Mutating a minibinder against an Alteromonas CopG family regulator

The binder covers two helices of its target, a CopG family transcriptional regulator from Alteromonas, along with the loop that joins them. Each helix offers a strip of hydrophobic side chains bordered by charged ones, while the loop exposes backbone groups that can form hydrogen bonds. The binder is a helical protein of 93 residues. Every structure and binding effect described here is computed, so treat each as a plausible guess rather than a measurement.

Target sequence: MPRQSITLSEKNNDWLKSHVGAAGEYANKSELVNDIIRRARRAEFINEKLAKAEQSGHVDQSPEEILAEFKADLKP

Starting binder sequence: SKKTYREKAEEYLDIVEEVADYPPKTMGKLLNERKSKLPKGSNDYYIFQAAAAILLYNLYKEGKISKEEALSIANKLSPFFGKGLEEVIEENQ

Modelled complex:
């Protein structure tokens, strides 16, 4: 497991300390920081998928035509 | 390059399905967040809303959310597609 040394603002350090140990949801700071990073990585992944979908091609239909397609697709 | 509604809706449906396992209020918040990343008034903006409405319809049909929850999320996301979803649900009953 790689280790990193980082400098935190006083407010961020206080926030971290309040969420670890016996009074917090996380056993230690490493657990909390890794969870924060995993959530951020998921958000970035989803945003990349949105950007790719936006660039994947163009649909030449009005909003009203798109609504009609939506309704047609969901009819039995 | 041109695409059909169905091709684009499937792309966005794959994306919005990533939030399907969140509680309804959180799911609604995330859907609105993602919509805001798209150019307002664009075709993608409206097709994303259609894909989100398809997700909500599927969750309702599977019994995972109520009609009221589905319509509340849809109307906050898009009054246009929220009304469309309501009409589909009522017509398919």
């Amino acid at each position: 497991m790689p280790r990193q040394s980082i400098t935190l603002s006083e407010k961020n350090n206080d926030w971290l300390k309040s969420h670890v140990g016996a009074a917090g949801e996380y056993a230690n700071k490493s657990e909390l920081v890794n969870d924060i990073i995993r959530r951020a990585r998921r958000a970035e992944f989803i945003n990349e998928k949105l950007a790719k979908a936006e660039q994947s091609g163009h649909v030449d239909q009005s909003p009203e035509e798109i609504l009609a397609e939506f309704k047609a697709d969901l009819k039995p | 390059s041109k695409k059909t509604y169905r091709e684009k809706a499937e792309e966005y449906l794959d994306i919005v399905e990533e939030v399907a396992d969140y509680p309804p209020k959180t799911m609604g918040k995330l859907l609105n967040e993602r919509k805001s990343k798209l150019p307002k008034g664009s075709n993608d903006y409206y097709i994303f809303q259609a894909a989100a409405a398809i997700l909500l319809y599927n969750l309702y049909k599977e019994g995972k959310i109520s009609k009221e929850e589905a319509l509340s999320i849809a109307n906050k996301l898009s009054p246009f597609f929220g009304k469309g979803l309501e009409e589909v649900i009522e017509e398919n009953q």

Each variant is made from, and compared with, the best design so far, called the parent. Mutations are always in the binder, and target residues are identified as such.

The first variant is Y12N+I15M, in the binder's first helix. Y12 rests against target L50 and A53, and I15 against target K49 and L50. The pair is predicted to be highly damaging. The binder cannot be placed reliably, perhaps because small, polar asparagine covers this hydrophobic patch poorly, though the methionine may also contribute.

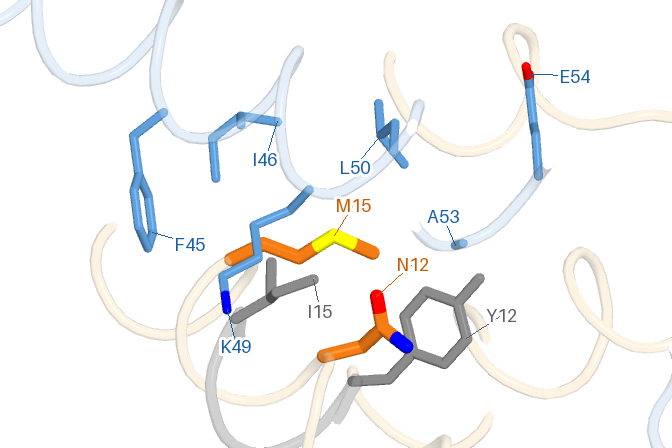
Y12N+I15M near target K49, L50 and A53, with old side chains in gray, new ones in orange and target residues in blue. Dashes in these pictures mark polar contacts in a single prediction; a bond that most other predictions lack is treated as absent in the text.

T4M+Y5T changes T4, which grazes target V59, and Y5, whose ring lies against target I66, E69 and F70. This variant is expected to be a much weaker binder. M4 packs against target V59 and T5 hydrogen bonds to target Q61, but the binder's N-terminus loses bonds to target S56 and H58. The new contacts apparently cannot make up for these and the missing ring.

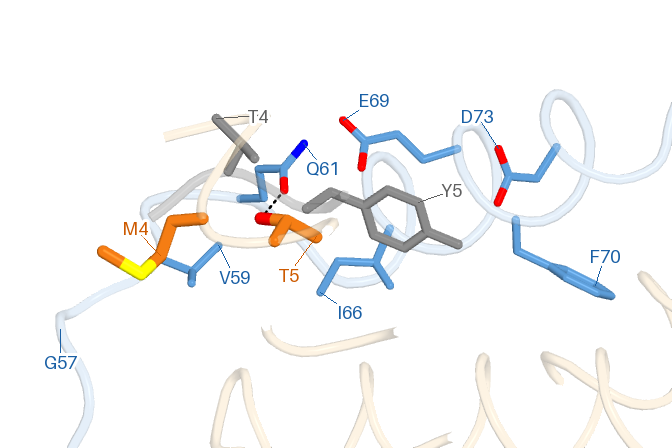
T4M+Y5T with target V59, Q61, I66, E69 and F70.

K8L+E18Y replaces two charged residues. K8 hydrogen bonds to target S56 and the backbone of target A53 and G57, while E18 forms salt bridges with target R42 and K49. The mutations are predicted to destabilize the complex severely, and no dependable arrangement emerges. Lysine suits the exposed carbonyl oxygens at the end of a helix, which leucine cannot bond to, and tyrosine lacks the charge for salt bridges. Either loss could matter.

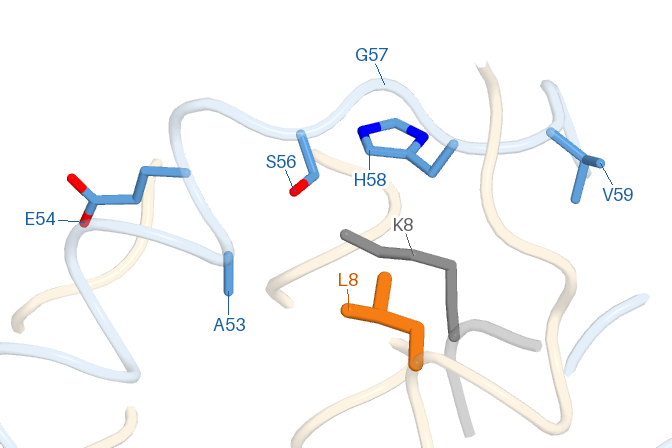
K8L beside target A53, S56, G57 and V59.

In Y5H+I15F, the original residues touch different helices: Y5 meets target I66, E69 and F70, and I15 meets target K49 and L50. The combination is predicted to be strongly deleterious, leaving the binder's position uncertain. Histidine may be too polar for the first site, or phenylalanine too bulky for the second.

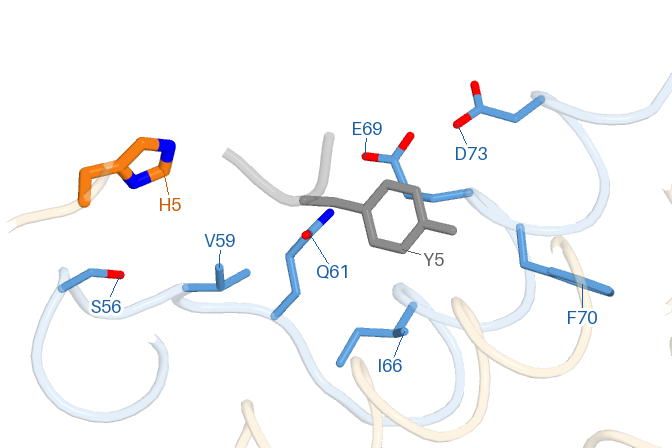
Y5H, overlaid on the parent's pose, near target I66, E69 and F70.

K3R+R34M alters K3, which lies along target S56, G57 and H58, and R34, which leans on target I46 and L50. The variant is expected to be a stronger binder and becomes the parent. R3 keeps the lysine's contacts and adds a hydrogen bond to the backbone of target S56. M34 covers the same hydrophobic pair as arginine without bringing a charge near it. Either could explain the gain. Nearby, binder E18 trades its salt bridge with target K49 for packing against target F45, and binder K37 shifts from target L50 to N47.

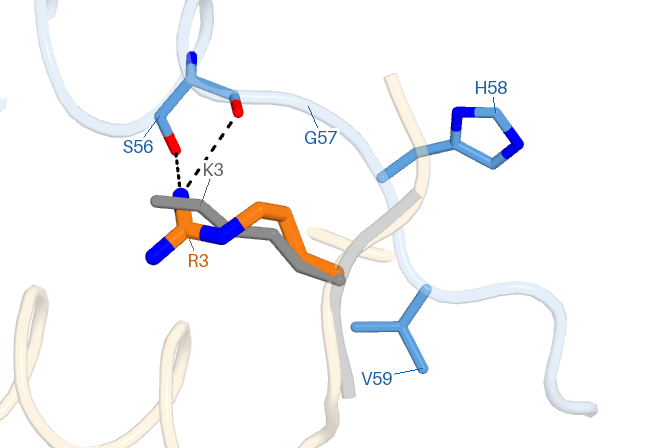
K3R alongside target S56, G57, H58 and V59.

Y5V+F81D removes two rings. In this parent Y5 touches target I66 and E69, and F81 sits against target I66, L67 and F70. The pair is predicted to be very damaging, with no trustworthy placement of the binder. Burying aspartate among hydrophobic side chains would probably be costly, and valine has much less reach than tyrosine.

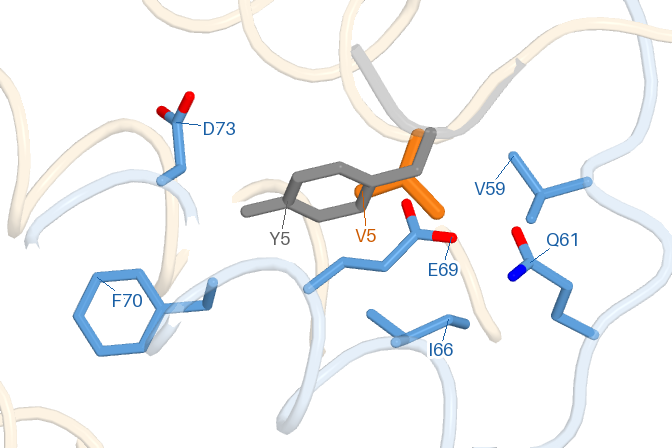
Y5V near target I66, E69 and F70.

K8F+Y12R changes the lysine bonded to target A53, S56 and G57 and the tyrosine covering target L50 and A53. A far weaker binder is expected. The modelled complex is too uncertain to show new contacts, but both mutations look mismatched: a nonpolar ring faces backbone oxygens, and a charge faces a hydrophobic patch.

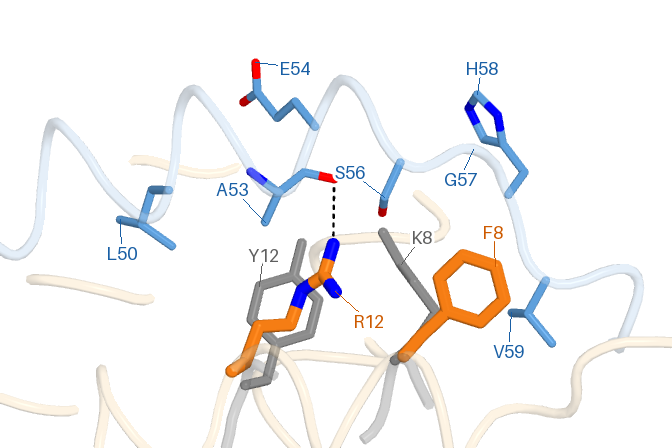
K8F+Y12R with target L50, A53, S56 and G57.

R3D+L38I involves two binder loops, where R3 holds target S56 through H58 and L38 touches target E54. The variant is predicted to be deleterious. D3 makes no lasting contact, I38 only brushes target L50, and binder S1 and F48 lose their respective contacts with target H58 and L50. Short, acidic aspartate may be unable to lie along the target loop as lysine and arginine do.

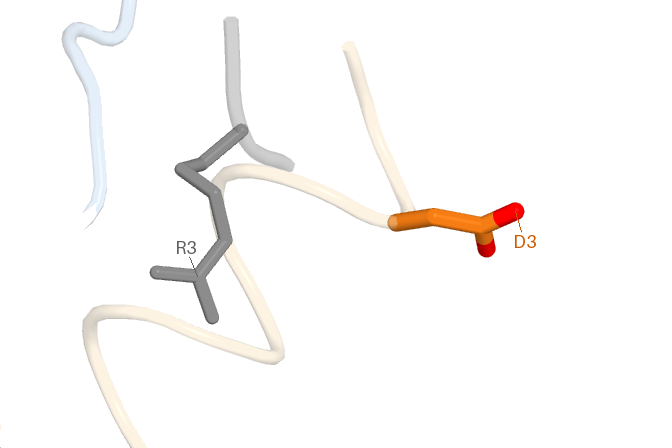
R3D, with the parent overlaid on the variant's pose.

Y5R+F81L replaces the tyrosine against target I66 and E69 and the phenylalanine against target I66, L67 and F70. Together they are predicted to destabilize the complex greatly, and the binder finds no clear position. Leucine is still hydrophobic and arginine could in principle pair with target E69, so ring shape may matter at one or both sites.

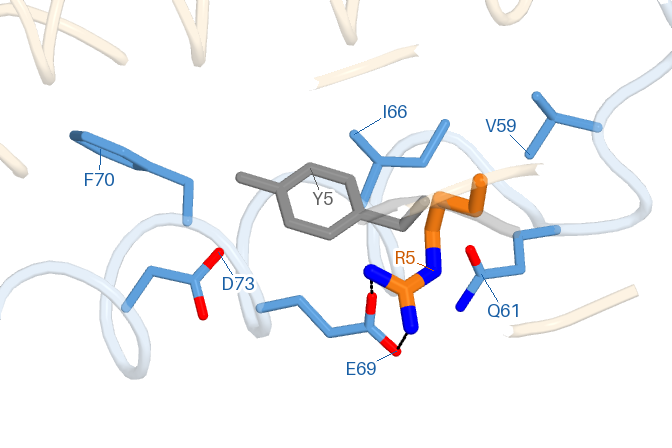
Y5R near target I66, E69, F70 and D73.

In Y22R+Y46W, Y22 starts out packed against and hydrogen bonded to target R42, while Y46 rests on target P63. The pair is predicted to be neutral, and the parent stays. W46 still covers the proline. R22 puts a positive charge beside target R42, which loses its salt bridge with binder D21. These contacts do not explain the absence of a penalty, though water may screen the charges.

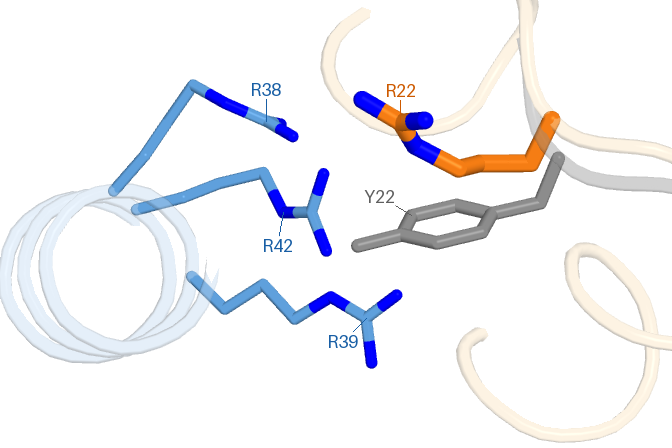
Y22R beside target R38, R39 and R42.

R3K+I54R restores lysine where R3 follows target S56 through H58, and replaces I54, which touches target F70. Both together are predicted to be tolerated, with no gain, and are not kept. K3 gives up only the bond to the backbone of target S56. R54 lies against target L74, perhaps packing with its carbon chain while its charge stays in water.

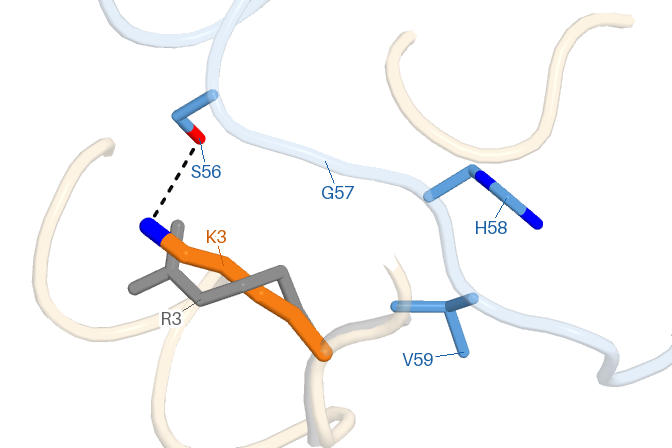
R3K next to target S56, G57, H58 and V59.

R3K+R6K combines the same reversion with a change to R6, the salt bridge partner of target D73. The variant is expected to bind about as well as the parent, which is retained. K3 again follows the target loop and K6 preserves the bridge, so either basic residue seems adequate. These reversions hint that R34M supplies the earlier gain, although no variant isolates it.

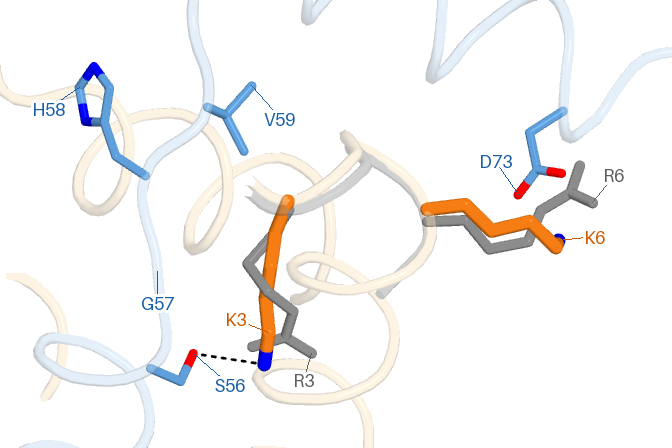
R3K+R6K with target S56, G57, H58 and D73.

I15D+E18D puts aspartate in place of I15, against target K49 and L50, and E18, now against target F45 and I46. This is predicted to be severely deleterious. No reliable complex forms in the prediction, plausibly because the short, charged side chains give up packing along a largely hydrophobic stretch.

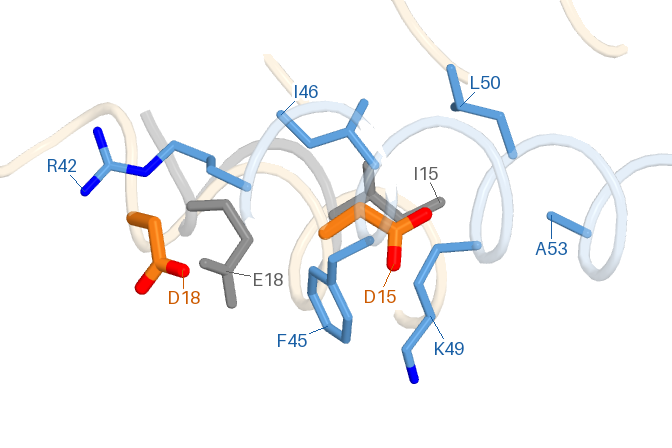
I15D+E18D near target R42, F45, I46, K49 and L50.

I15V+F81W shrinks the residue touching target K49 and L50 and enlarges the one touching target I66, L67 and F70. The result is expected to be a much weaker binder. V15 no longer reaches target L50. W81 keeps the same neighbors, yet binder S1 and R3 lose their backbone bonds to target H58. A gap at one site or crowding at the other may shift the whole binder.

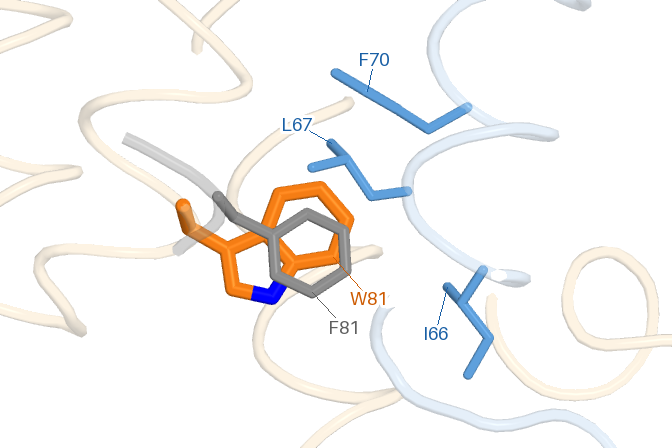
F81W among target I66, L67 and F70.

Y57E+F81Y changes Y57, which lies on target L74, and adds a hydroxyl to the ring facing target I66, L67 and F70. The pair is predicted to be highly damaging. E57 still touches target L74, but Y81 loses target I66, binder F80 leaves target P63 and E64, and binder L85 leaves target F70. Added polarity at either position may loosen this hydrophobic cluster.

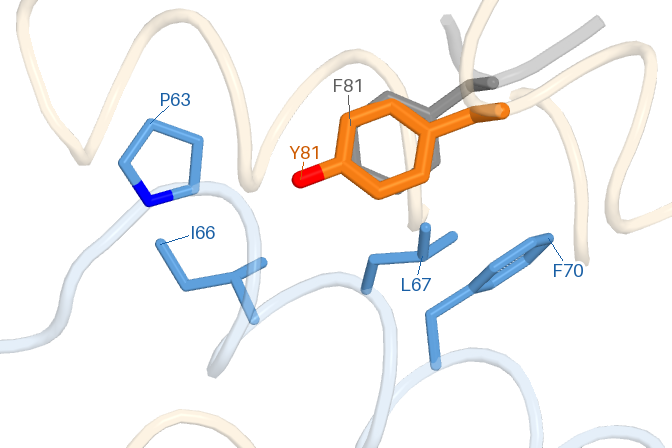
F81Y with target P63, I66, L67 and F70.

I15F+G84N enlarges both I15, against target K49 and L50, and G84, which skims target L67, F70 and K71. A large destabilization of the complex is predicted, with the binder's placement unresolved. Both variants containing I15F fare badly, which suggests a poor fit for the ring, but the glycine's site may also lack room for a side chain.

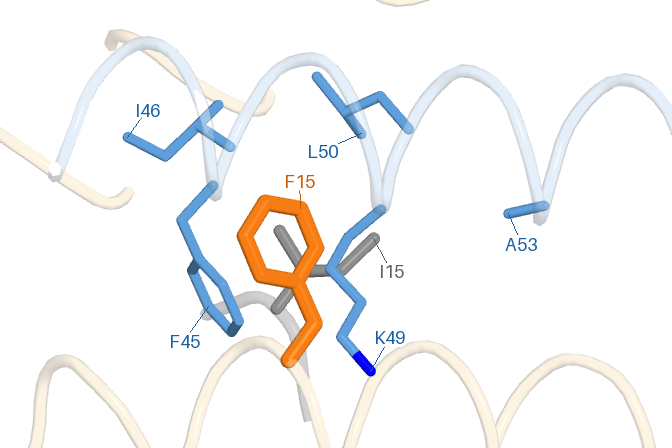
I15F beside target F45, I46, K49, L50 and A53.

Y22E+N43S replaces the tyrosine on target R42 and the asparagine that hydrogen bonds to the backbone of target V59 and Q61. The pair is predicted to be beneficial and is carried forward as the new parent. E22 packs against target R42 and forms a salt bridge with it. S43 loses the bond to target Q61 but both bonds to and packs against target V59, and binder Y46 now reaches target I66. Charge pairing, a closer fit around the smaller serine, or both may be responsible.

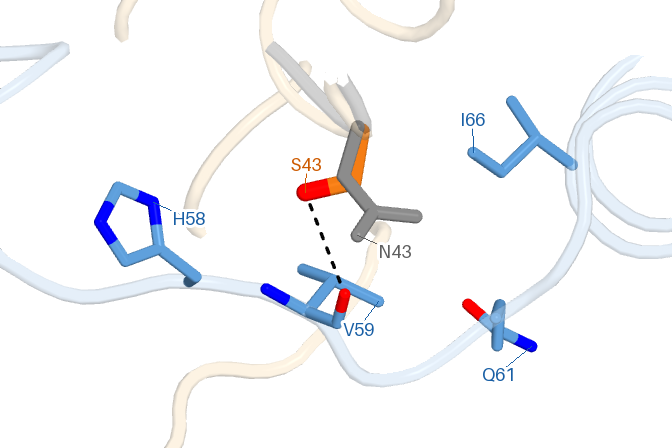
N43S near target H58, V59, Q61 and I66.

D44T+Y46E alters D44, which hydrogen bonds to target H58, and Y46, which covers target P63 and I66. The variant is expected to be a far weaker binder, so the parent stands. Its position on the target cannot be determined. Glutamate is probably a poor substitute for a ring on this nonpolar surface, and threonine may not preserve the bond to histidine.

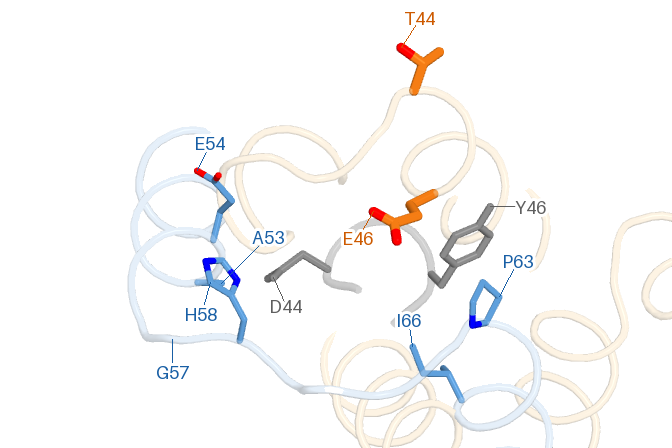
D44T+Y46E, overlaid on the parent's pose, with target H58, P63 and I66.

The best design overall carries K3R+Y22E+R34M+N43S. It is expected to be a much stronger binder than the starting design, and its interface is predicted with confidence.

Final binder sequence: SKRTYREKAEEYLDIVEEVADEPPKTMGKLLNEMKSKLPKGSSDYYIFQAAAAILLYNLYKEGKISKEEALSIANKLSPFFGKGLEEVIEENQ

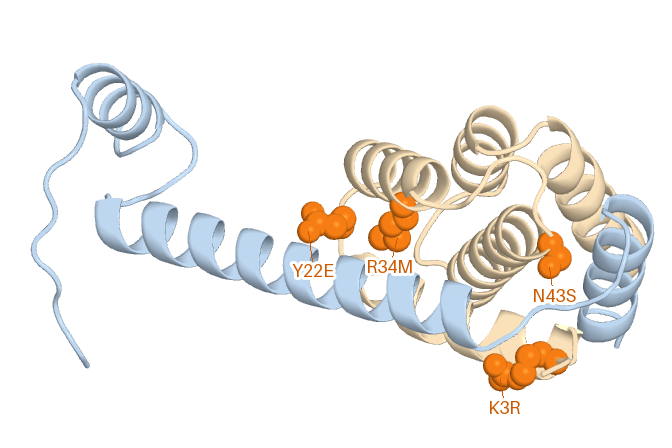
The whole final complex, with the target in pale blue, the binder in pale orange and the side chains that differ from the start as orange spheres.

Against this target, the predictions favor closely fitted hydrophobic side chains on both helices. Binder Y12, I15 and M34 cover the patch formed by target I46, L50 and A53, while the rings of binder Y5, Y46 and F81 cover the strip formed by target P63, I66, L67 and F70. Between the helices, the favored design supplies hydrogen bonds through K8, S43, D44 and a long basic residue at position 3. Toward the edges it pairs charges, with glutamate at binder position 22 for target R42 and arginine or lysine at position 6 for target D73. Binder positions 22 and 54 appear to accept quite different side chains, and position 46 a larger ring.

Because the mutations come in pairs, the role of any single position remains an inference. Still, every variant that changes binder Y5, K8, Y12, I15 or F81 is predicted to be strongly deleterious, even when the replacements are chemically similar. The predictions therefore favor keeping those residues, avoiding short acidic side chains against the hydrophobic strips, and seeking gains in the positions around them.